# What Makes a Better Antibody Against a Micrococcaceae N-Acetyltransferase?

The target is an N-acetyltransferase from Micrococcaceae.

Target sequence: MSEDASTNVSMARRDDRKHYEGLVGVEPAVTITYLERPESVDFLHTETVEKFQGQGLATKLALFALADAVNRGKRIIPHCAFVADIVSSREEYEGKVDWPGTGA

Starting antibody, heavy and light variable domains: VH: EVQLLESGGGLVQPGGSLRLSCAASGFTFSGHDLSWVRQAPGKGLELVSDIWKFGDIDATYYSDSVKDRFTISRDDSKNTLYLQMNSLRAEDTAVYYCTVNNVGSPEYWGQGTLVTVSS VL: DIQLTQSPSSLSASVGDRVTITCRASQSYPNDGDIVVHWYQQKPGKAPKLLIYRTTDLQSGVPSRFSGSGSGTDFTLTISSLQPEDFATYYCQHNGDLPATFGGGTKVEIK

Structure prediction before any mutation:
């Protein structure tokens, strides 16, 4: 932990793969799959690689992805339970979320 | 050797402001989550705020007790973390620690800087 | 929020004793696997020091008498043979969901 840069975390949106991703060093660790629409982003699925689970990476990637979508002027459609839980618990997303099955 | 040094603590009246700084040497903040953790006298540890920066986007978290009063920021080119503390209250009295987090945990801690809020 | 409950809150023990400290999480993570906890030692007037990360992994430079175990929501820190320098307060911590939280601490006093 204390000795190398391979423990750095990087996060990015990959438009070519329709997901946000987090890497630990060079290793893929977490993804959030999305569908881009003119006025919204559908967040479809969150997955953390087993060895990287339980270390807050999915939460941090979700917050990164939500900030990116909001900064791009998009409404948020949270299909996956993980993203849904995060947006429902945070006031800054009130009024920016369209819940699946209520008006989609 | 990784070293973190907090500064900017002191005595302040309720309603006042302070800005804390944390300077790092021996490694680069870029690519790491950073936090402020505080400890009131005789009490346990409490997360104050987290900041992580990926690409051009900052993401932050604030505990409910400091939300809207404190602002975390970082300047990776200066290897420095900041905490702007406004509208200070007596319950904000604590030692404030800067932490550098590796995946999953605060790995490096500064020595702390004392903030005392008293009339 | 996930709360961590440590027990006991304090204990007194003799040099050479086996000491066990527990940390219980209020719930598991819904979508990010099992809880992992990290353990810290704090001596008076000093910053906390990481001992154990990811429940079981010993931090570099930490004596092998320290060990961590647990799964689900129940975790333990064990000191196999207490030494005079182990007189400190111990905290567990999780950061797999926001907010990251710490246990209330366990103060270990040498008789």
């Amino acid at each position: 932990m204390s000795e190398d840069a391979s423990t750095n975390v990087s996060m990015a949106r990959r438009d070519d793969r329709k997901h946000y991703e987090g890497l630990v060093g060079v290793e893929p660790a977490v993804t959030i799959t999305y569908l881009e629409r003119p006025e919204s982003v559908d967040f479809l699925h969150t997955e953390t690689v087993e060895k990287f689970q339980g270390q807050g990476l999915a939460t941090k990637l979700a917050l990164f992805a939500l900030a990116d979508a909001v900064n791009r002027g998009k409404r948020i459609i949270p299909h996956c339970a993980f993203v849904a839980d995060i947006v429902s618990s945070r006031e800054e997303y009130e009024g920016k979320v369209d819940w699946p099955g209520t008006g989609a | 050797e990784v070293q973190l040094l907090e500064s900017g603590g002191g005595l302040v009246q309720p309603g006042g402001s302070l800005r804390l700084s944390c300077a790092a040497s021996g490694f680069t903040f870029s690519g790491h989550d950073l936090s402020w953790v505080r400890q009131a006298p005789g009490k346990g540890l409490e997360l104050v705020s987290d900041i992580w920066k990926f690409g051009d986007i900052d993401a932050t978290y604030y505990s409910d007790s400091v939300k809207d009063r404190f602002t975390i920021s970082r300047d990776d080119s200066k290897n420095t973390l900041y905490l702007q503390m406004n509208s200070l209250r007596a319950e904000d009295t604590a030692v404030y620690y800067c932490t550098v987090n590796n995946v999953g945990s605060p790995e490096y801690w500064g020595q702390g800087t004392l903030v005392t809020v008293s009339s | 929020d996930i709360q961590l409950t440590q027990s006991p809150s304090s204990l007194s023990a003799s040099v050479g004793d086996r000491v066990t400290i527990t940390c219980r999480a209020s719930q598991s993570y819904p979508n990010d696997g099992d809880i992992v906890v990290h353990w810290y030692q704090q001596k008076p007037g000093k910053a906390p020091k990481l001992l154990i990360y990811r429940t079981t992994d010993l931090q570099s430079g930490v004596p092998s008498r320290f060990s961590g175990s647990g799964s689900g929501t129940d975790f333990t820190l064990t000191i196999s043979s207490l030494q005079p320098e182990d007189f400190a307060t111990y905290y567990c911590q999780h950061n797999g969901d926001l907010p990251a939280t710490f246990g209330g601490g366990t103060k270990v006093e040498i008789k």

Every structure and every ranking below was computed; they reflect how good an interface looks to a model, and no experiment stands behind them.

## Round 1: light N31T

Residues are counted straight along each chain. Light Asn31 sits in CDR-L1, where it rested against the target's Phe82. The substitution replaced its amide with threonine's smaller side chain, which carries a methyl group.

The variant ranked higher than the starting antibody and became the parent. Thr31 kept the contact with Phe82 while the modelled pose shifted around it: light Asp32 now reached Ala58, but heavy His32 and heavy Trp52 gave up contacts with Asn8 and Leu63. Threonine's methyl group may simply suit an aromatic neighbor better than a polar amide does.

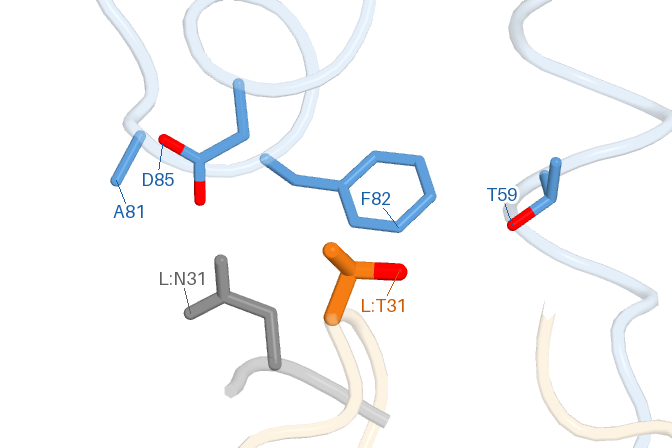
Light N31T with target residues Thr59, Ala81, Phe82 and Asp85; the old side chain is gray, the new one orange and the target blue. Only one of the repeated predictions is pictured each time, with dashes for its possible hydrogen bonds; the discussion ignores those that don't recur across predictions.

## Round 2: heavy H32N

Heavy His32, in CDR-H1, made only slight contact with the target's Thr7 and Asn8. Asparagine is smaller and loses the ring, but stays polar.

Predicted binding was essentially unchanged, so the parent stayed in place. Asn32 formed a hydrogen bond to Asn8. Both side chains can hydrogen-bond, which may be why this polar spot accepted either one.

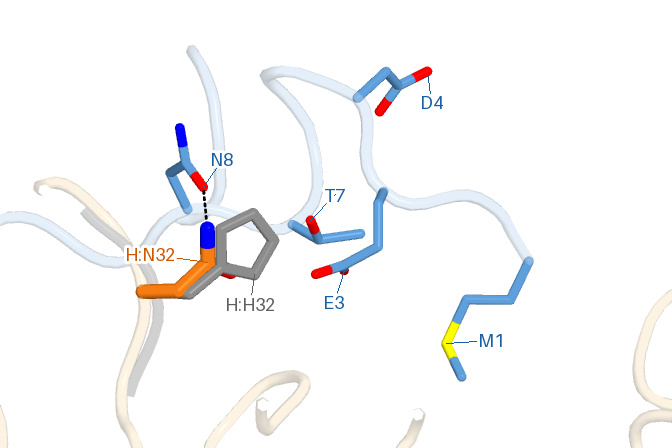
Heavy H32N with target residues Met1, Glu3, Asp4, Thr7 and Asn8.

## Round 3: heavy D33T + light D32A

This round removed two acids. Heavy Asp33, in CDR-H1, held a salt bridge with the target's Lys60. Light Asp32, in CDR-L1, used its side chain to hydrogen-bond the backbone of Gly54 and also lay against Ala58.

The pair was predicted to bind far more weakly, and the parent was kept. The model could not settle on a placement for the variant, so there are no new contacts to read. Neither threonine nor alanine carries a charge, and losing the partner for Lys60 is a plausible cause, but the two changes cannot be separated here.

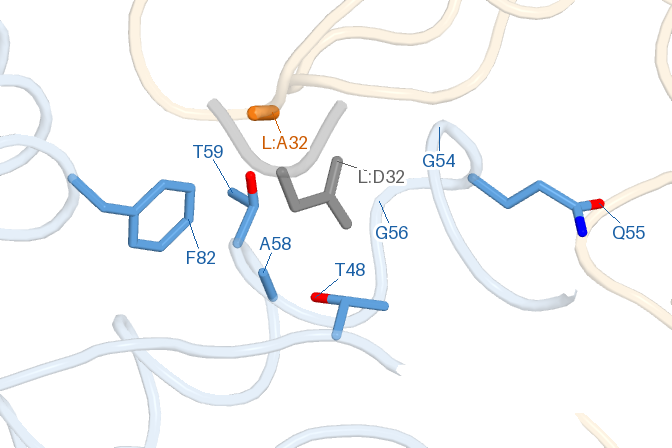
Light D32A, laid onto the parent's pose, with target residues Thr48, Gly54, Gln55, Gly56, Ala58, Thr59 and Phe82.

## Round 4: heavy W52Q

Heavy Trp52, in CDR-H2, lay against the target's Lys60. Glutamine is also fairly long, but it is polar and has no ring.

By the model, this variant was much less likely to bind, and the parent was retained. Again no reliable placement emerged. As the only change, W52Q points straight at the tryptophan: its broad aromatic surface probably matters, and glutamine cannot replace it.

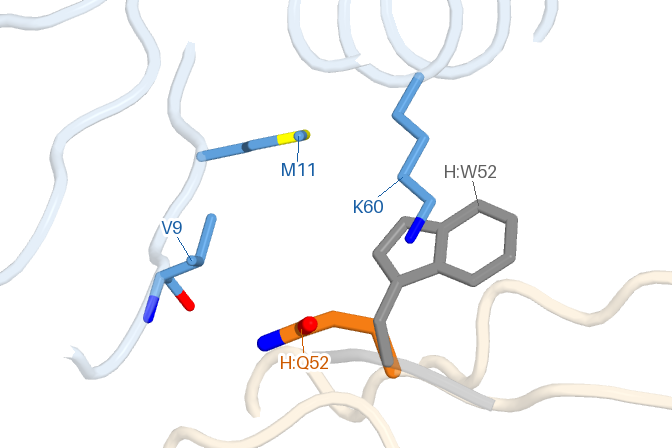
Heavy W52Q, laid onto the parent's pose, with target residues Val9, Met11 and Lys60.

## Round 5: heavy G31V + light L98D

Heavy Gly31, in CDR-H1, came close to the target's Asn8 and Val9 without firm contact. Light Leu98, in CDR-L3, was nestled against Thr59. The substitutions put a branched side chain at the first position and a negative charge at the second.

The double variant ranked far lower, leaving the parent as it was. With no dependable pose, the damage cannot be assigned to either change. Added bulk at the glycine and a charge in place of a greasy side chain are both reasonable suspects.

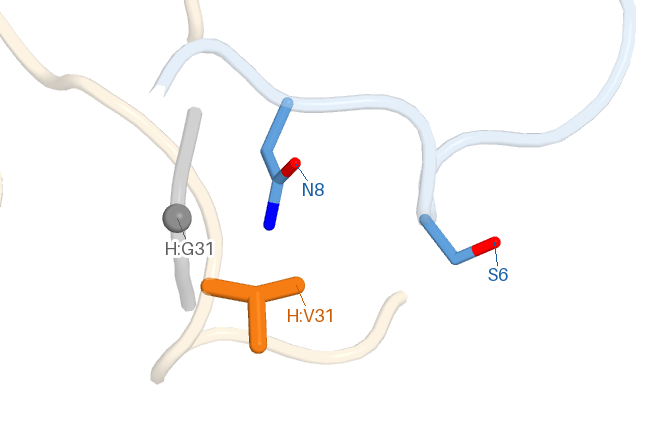
Heavy G31V with target residues Ser6 and Asn8.

## Round 6: heavy S105I + light D34K

Heavy Ser105, in CDR-H3, had no steady contact with the target. Light Asp34, in CDR-L1, made only marginal contact with Gly54. One substitution brought in a greasy side chain; the other reversed a charge.

Together they were predicted to stabilize the complex, and the double variant became the new parent. Ile105 settled against the target's Met1, as did heavy Asn102, while the backbone of heavy Val103 gained a hydrogen bond to Gln55. Lys34 came near Glu50, Gln53 and Gly54. A positive charge near Glu50 should be more welcome than a negative one, though the two substitutions share the credit.

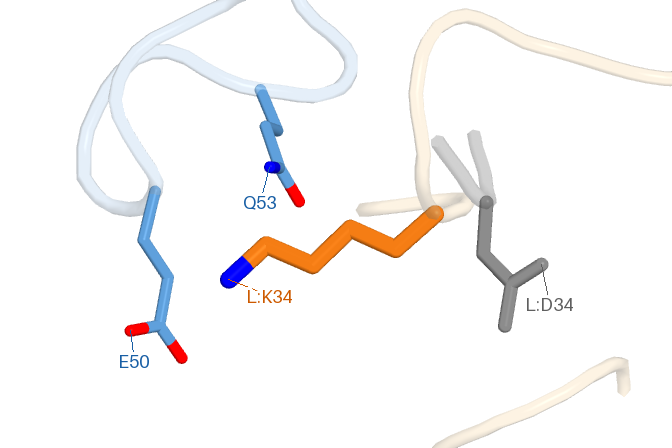
Light D34K with target residues Glu50 and Gln53.

## Round 7: light V36A + light L98G

Both changes trimmed greasy side chains. Light Val36, in CDR-L1, sat against the target's Gly54, and light Leu98, in CDR-L3, covered Thr59.

Predicted binding was reduced, and the parent was kept. Ala36 and Gly98 made only fleeting contacts, and the backbone pairing between light Gly96 and Gly54 disappeared. A new salt bridge from heavy Asp50 to Lys60 did not make up the difference. The likely problem is lost nonpolar surface, at one position or both.

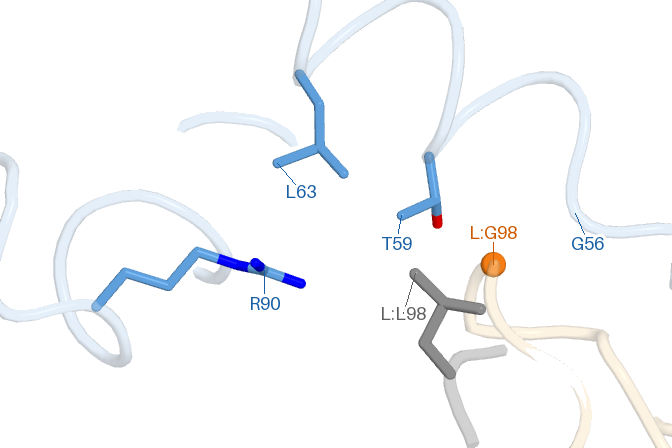
Light L98G with target residues Gly56, Thr59, Leu63 and Arg90.

## Round 8: heavy I105S + light N95D

The heavy-chain change returned position 105 to serine, removing an isoleucine that touched the target's Met1. Light Asn95, in CDR-L3, lay against Gln55 and shared a backbone hydrogen bond with Gly56; aspartate adds a charge there.

This variant was predicted to bind more weakly than the parent, which stayed in place. Asp95 kept its predecessor's contacts and even added a hydrogen bond to Gln55. Ser105 made only a slight contact with Gln55, and heavy Asn102 and Glu107 both left Met1. The loss of nonpolar contact around Met1 may explain the drop, but the pairing leaves that unproven.

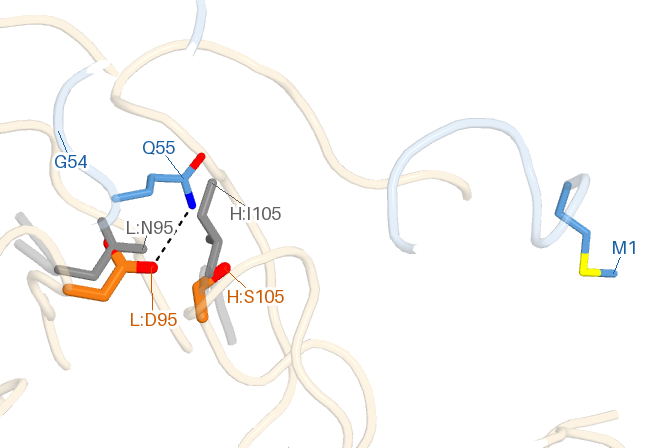
Light N95D and heavy I105S with target residues Met1, Gly54 and Gln55.

## Round 9: heavy W52T + light D32M

Heavy Trp52 still covered the target's Lys60, and light Asp32 still hydrogen-bonded the backbone of Gly54 and touched Ala58. Threonine is much smaller than tryptophan; methionine is greasy and uncharged.

The model expected binding to be far weaker, and the parent was kept. It offered no trustworthy pose. Losing the large aromatic surface fits the earlier result for W52Q, while the contribution of D32M remains unknown.

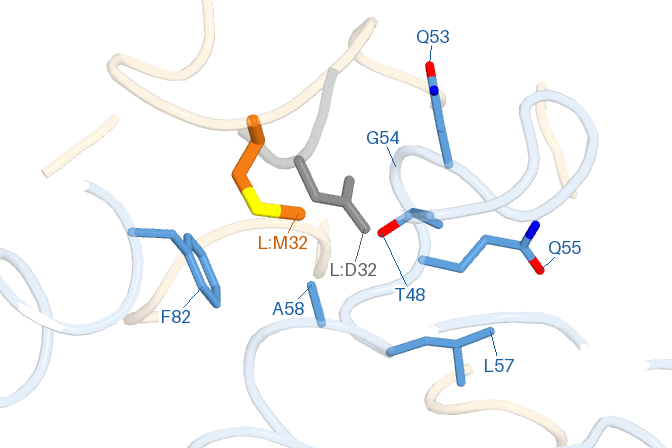
Light D32M with target residues Thr48, Gln53, Gly54, Gln55, Leu57, Ala58 and Phe82.

## Round 10: heavy S30P + heavy D33K

Both substitutions fell in CDR-H1. Heavy Ser30 was only loosely in touch with the target's Asn8, while heavy Asp33 formed the salt bridge with Lys60. Lysine reverses the charge at that second position.

The pair was predicted to destabilize the complex severely, so the parent remained. No pose could be relied on. Lysine facing Lys60 would set like charges against each other, which probably hurts, although proline may have contributed.

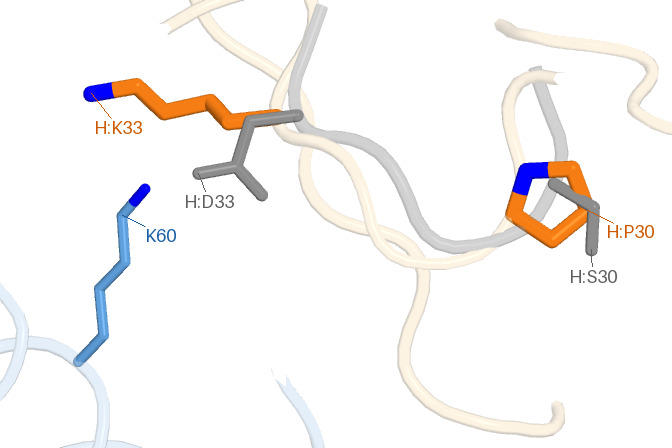
Heavy D33K and heavy S30P, laid onto the parent's pose, with target residue Lys60.

## Round 11: heavy F27L + heavy V103L

Heavy Phe27, in CDR-H1, had no steady contact with the target. Heavy Val103, in CDR-H3, was far busier: it touched Val24, Gln55 and Leu57, and its backbone hydrogen-bonded Gln55.

The double variant ranked far below the parent, which was kept. Leu27 still made no steady contact, and Leu103 held on only to Val24. Hydrogen bonds from heavy His32 to Asn8 and from light Gly96 to Gly54 were also lost. Leucine's extra size may fit poorly at position 103, but F27L cannot be cleared of blame.

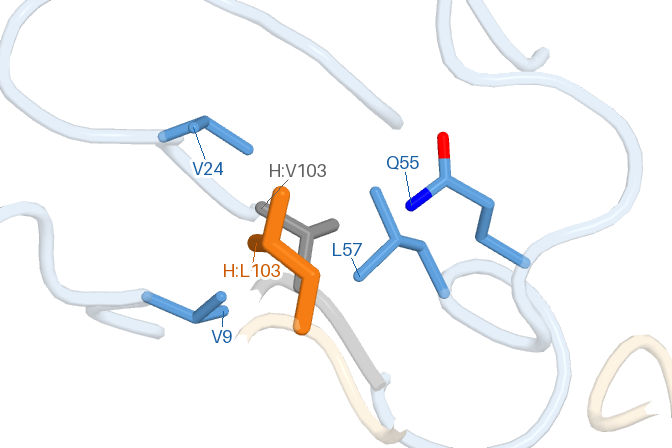
Heavy V103L with target residues Val9, Val24, Gln55 and Leu57.

## Round 12: heavy K53N + light G33D

Heavy Lys53, in CDR-H2, had no steady contact with the target. Light Gly33, in CDR-L1, just grazed Gln53. Aspartate gives that glycine position an acidic side chain.

The model ranked this variant far higher, and it became the new parent. Asn53 remained without steady contact, but Asp33 hydrogen-bonded both Thr48 and the backbone of Gly54, and lay against Thr48 and Gln53. Heavy Phe54 moved from Leu63 and Phe64 to Val9 and Met11. An acid able to hydrogen-bond suits this polar patch, so G33D is the likelier source of the gain, though the two changes were never separated.

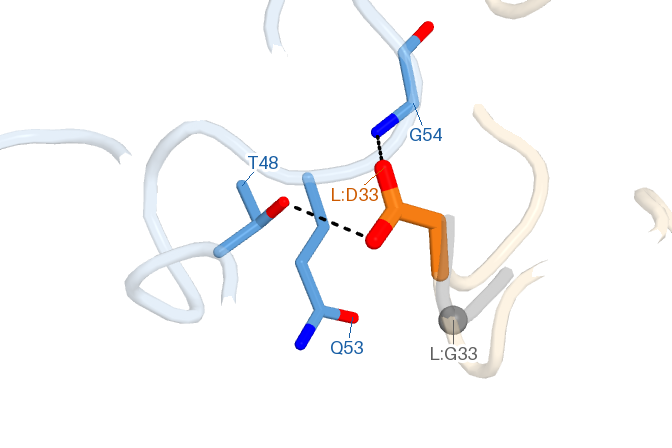
Light G33D with target residues Thr48, Gln53 and Gly54.

## Round 13: light V36W

Light Val36 still rested against the target's Gly54. Tryptophan is much larger.

Predicted binding fell sharply, and the parent was kept. The model found no pose it could trust. With only one change made, the likely reason is size: the space beside Gly54 seems too tight for so large a ring system.

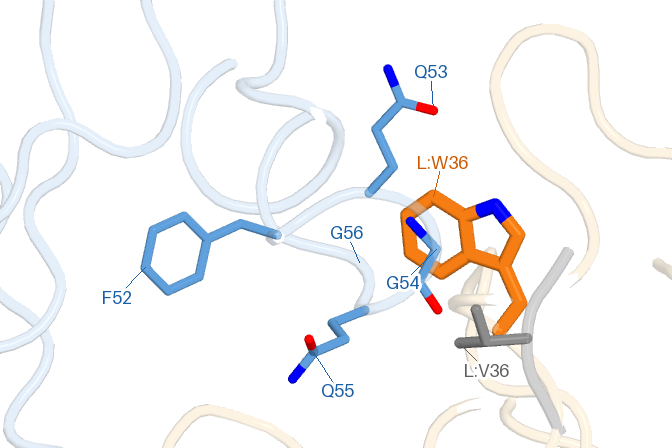
Light V36W, laid onto the parent's pose, with target residues Phe52, Gln53, Gly54, Gln55 and Gly56.

## Round 14: heavy G31D + heavy D33T

Heavy Gly31 now shared a backbone-to-backbone hydrogen bond with the target's Val9, and heavy Asp33 kept its salt bridge with Lys60. The substitutions added an acid at one position and removed one two residues later.

This variant was much less likely to bind, by the model, and did not replace the parent. Asp31 made only passing contact with Asn8, and Thr33 had no steady contact. Heavy Asp50 took up a salt bridge with Lys60, yet heavy His32 lost its contacts with Thr7 and Asn8. Uncharged threonine cannot replace Asp33's salt bridge, but G31D may share the blame.

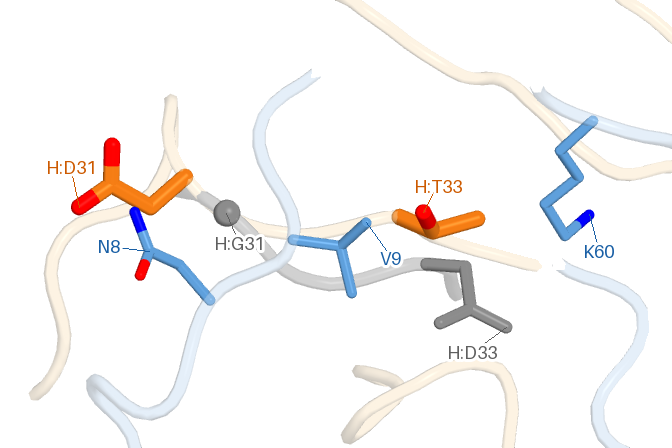
Heavy G31D and heavy D33T with target residues Asn8, Val9 and Lys60.

## Round 15: light Y53F

Light Tyr53, a framework residue, had no steady contact with the target. Phenylalanine keeps the ring and drops the hydroxyl.

The variant ranked level with the parent, which was retained. Phe53 now touched Met1, a reasonable nonpolar match, but the extra contact brought no predicted benefit.

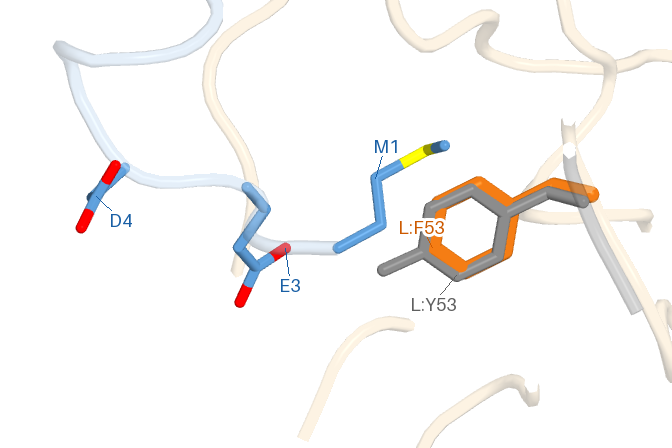
Light Y53F with target residues Met1, Glu3 and Asp4.

## Round 16: heavy I57F

Heavy Ile57, in CDR-H2, touched the target's Phe64, Ala67 and Asp68. Phenylalanine is also greasy, but larger and flat.

The substitution was predicted to weaken binding, and the parent stayed. Phe57 kept only Ala67, while heavy His32, Phe54 and Asn102 each lost a contact elsewhere. The larger ring probably fits this site less well than isoleucine.

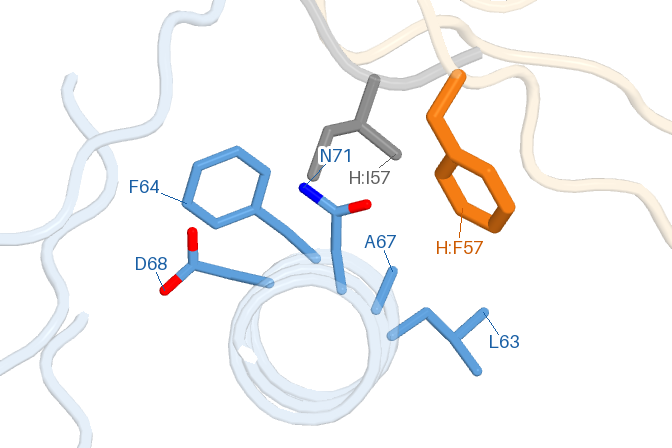
Heavy I57F with target residues Leu63, Phe64, Ala67, Asp68 and Asn71.

## The best design

The best design was the variant from round 12. It carries heavy K53N and S105I with light N31T, G33D and D34K, and it ranked far above the starting antibody.

Final sequence: VH: EVQLLESGGGLVQPGGSLRLSCAASGFTFSGHDLSWVRQAPGKGLELVSDIWNFGDIDATYYSDSVKDRFTISRDDSKNTLYLQMNSLRAEDTAVYYCTVNNVGIPEYWGQGTLVTVSS VL: DIQLTQSPSSLSASVGDRVTITCRASQSYPTDDKIVVHWYQQKPGKAPKLLIYRTTDLQSGVPSRFSGSGSGTDFTLTISSLQPEDFATYYCQHNGDLPATFGGGTKVEIK

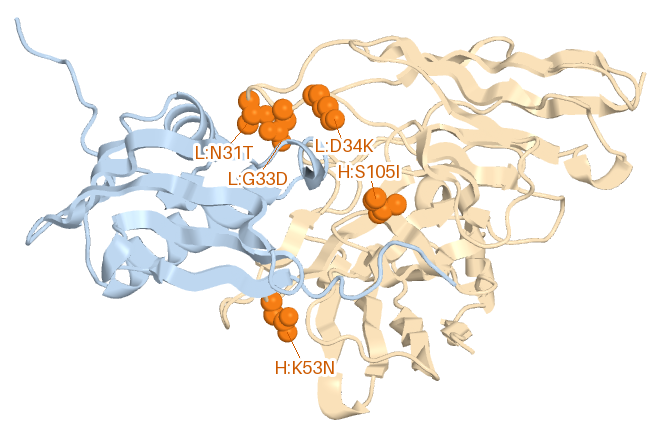
The whole final complex, with the target in pale blue, the binder in pale orange and the side chains changed from the start as orange spheres.

## What this target wants from a binder

On the heavy chain, the predictions favor an acid at position 33 to pair with the target's Lys60. Every variant without it fell far behind, though always alongside another change. Position 52 wants tryptophan's broad aromatic surface; glutamine alone was enough to undo the predicted binding. Position 57 favors isoleucine over phenylalanine, and valine at 103 suits the pocket formed by Val9, Val24, Gln55 and Leu57, with the case against leucine less certain. Glycine at 31 looks worth keeping, since both replacements came in pairs that failed badly. Position 32 accepted histidine or asparagine.

On the light chain, the stretch from Gln53 to Gly56, together with Thr48, favors polar partners, above all Asp33. Valine at 36 appears to be the right size: tryptophan was far worse, and alanine was part of a weaker pair. A greasy leucine at 98 seems to suit Thr59, while threonine at 31 suits Phe82. Light Asp32 is best left alone, although both tests of it were confounded.

Isoleucine at heavy 105 is a softer lesson. Gaining it and losing it tracked with better and worse predictions, but always with a partner change, and it has no listed contact in the final interface.

What to avoid follows from this: positive charge facing Lys60, loss of the aromatic surface at heavy 52, and oversized side chains at light 36 or heavy 57.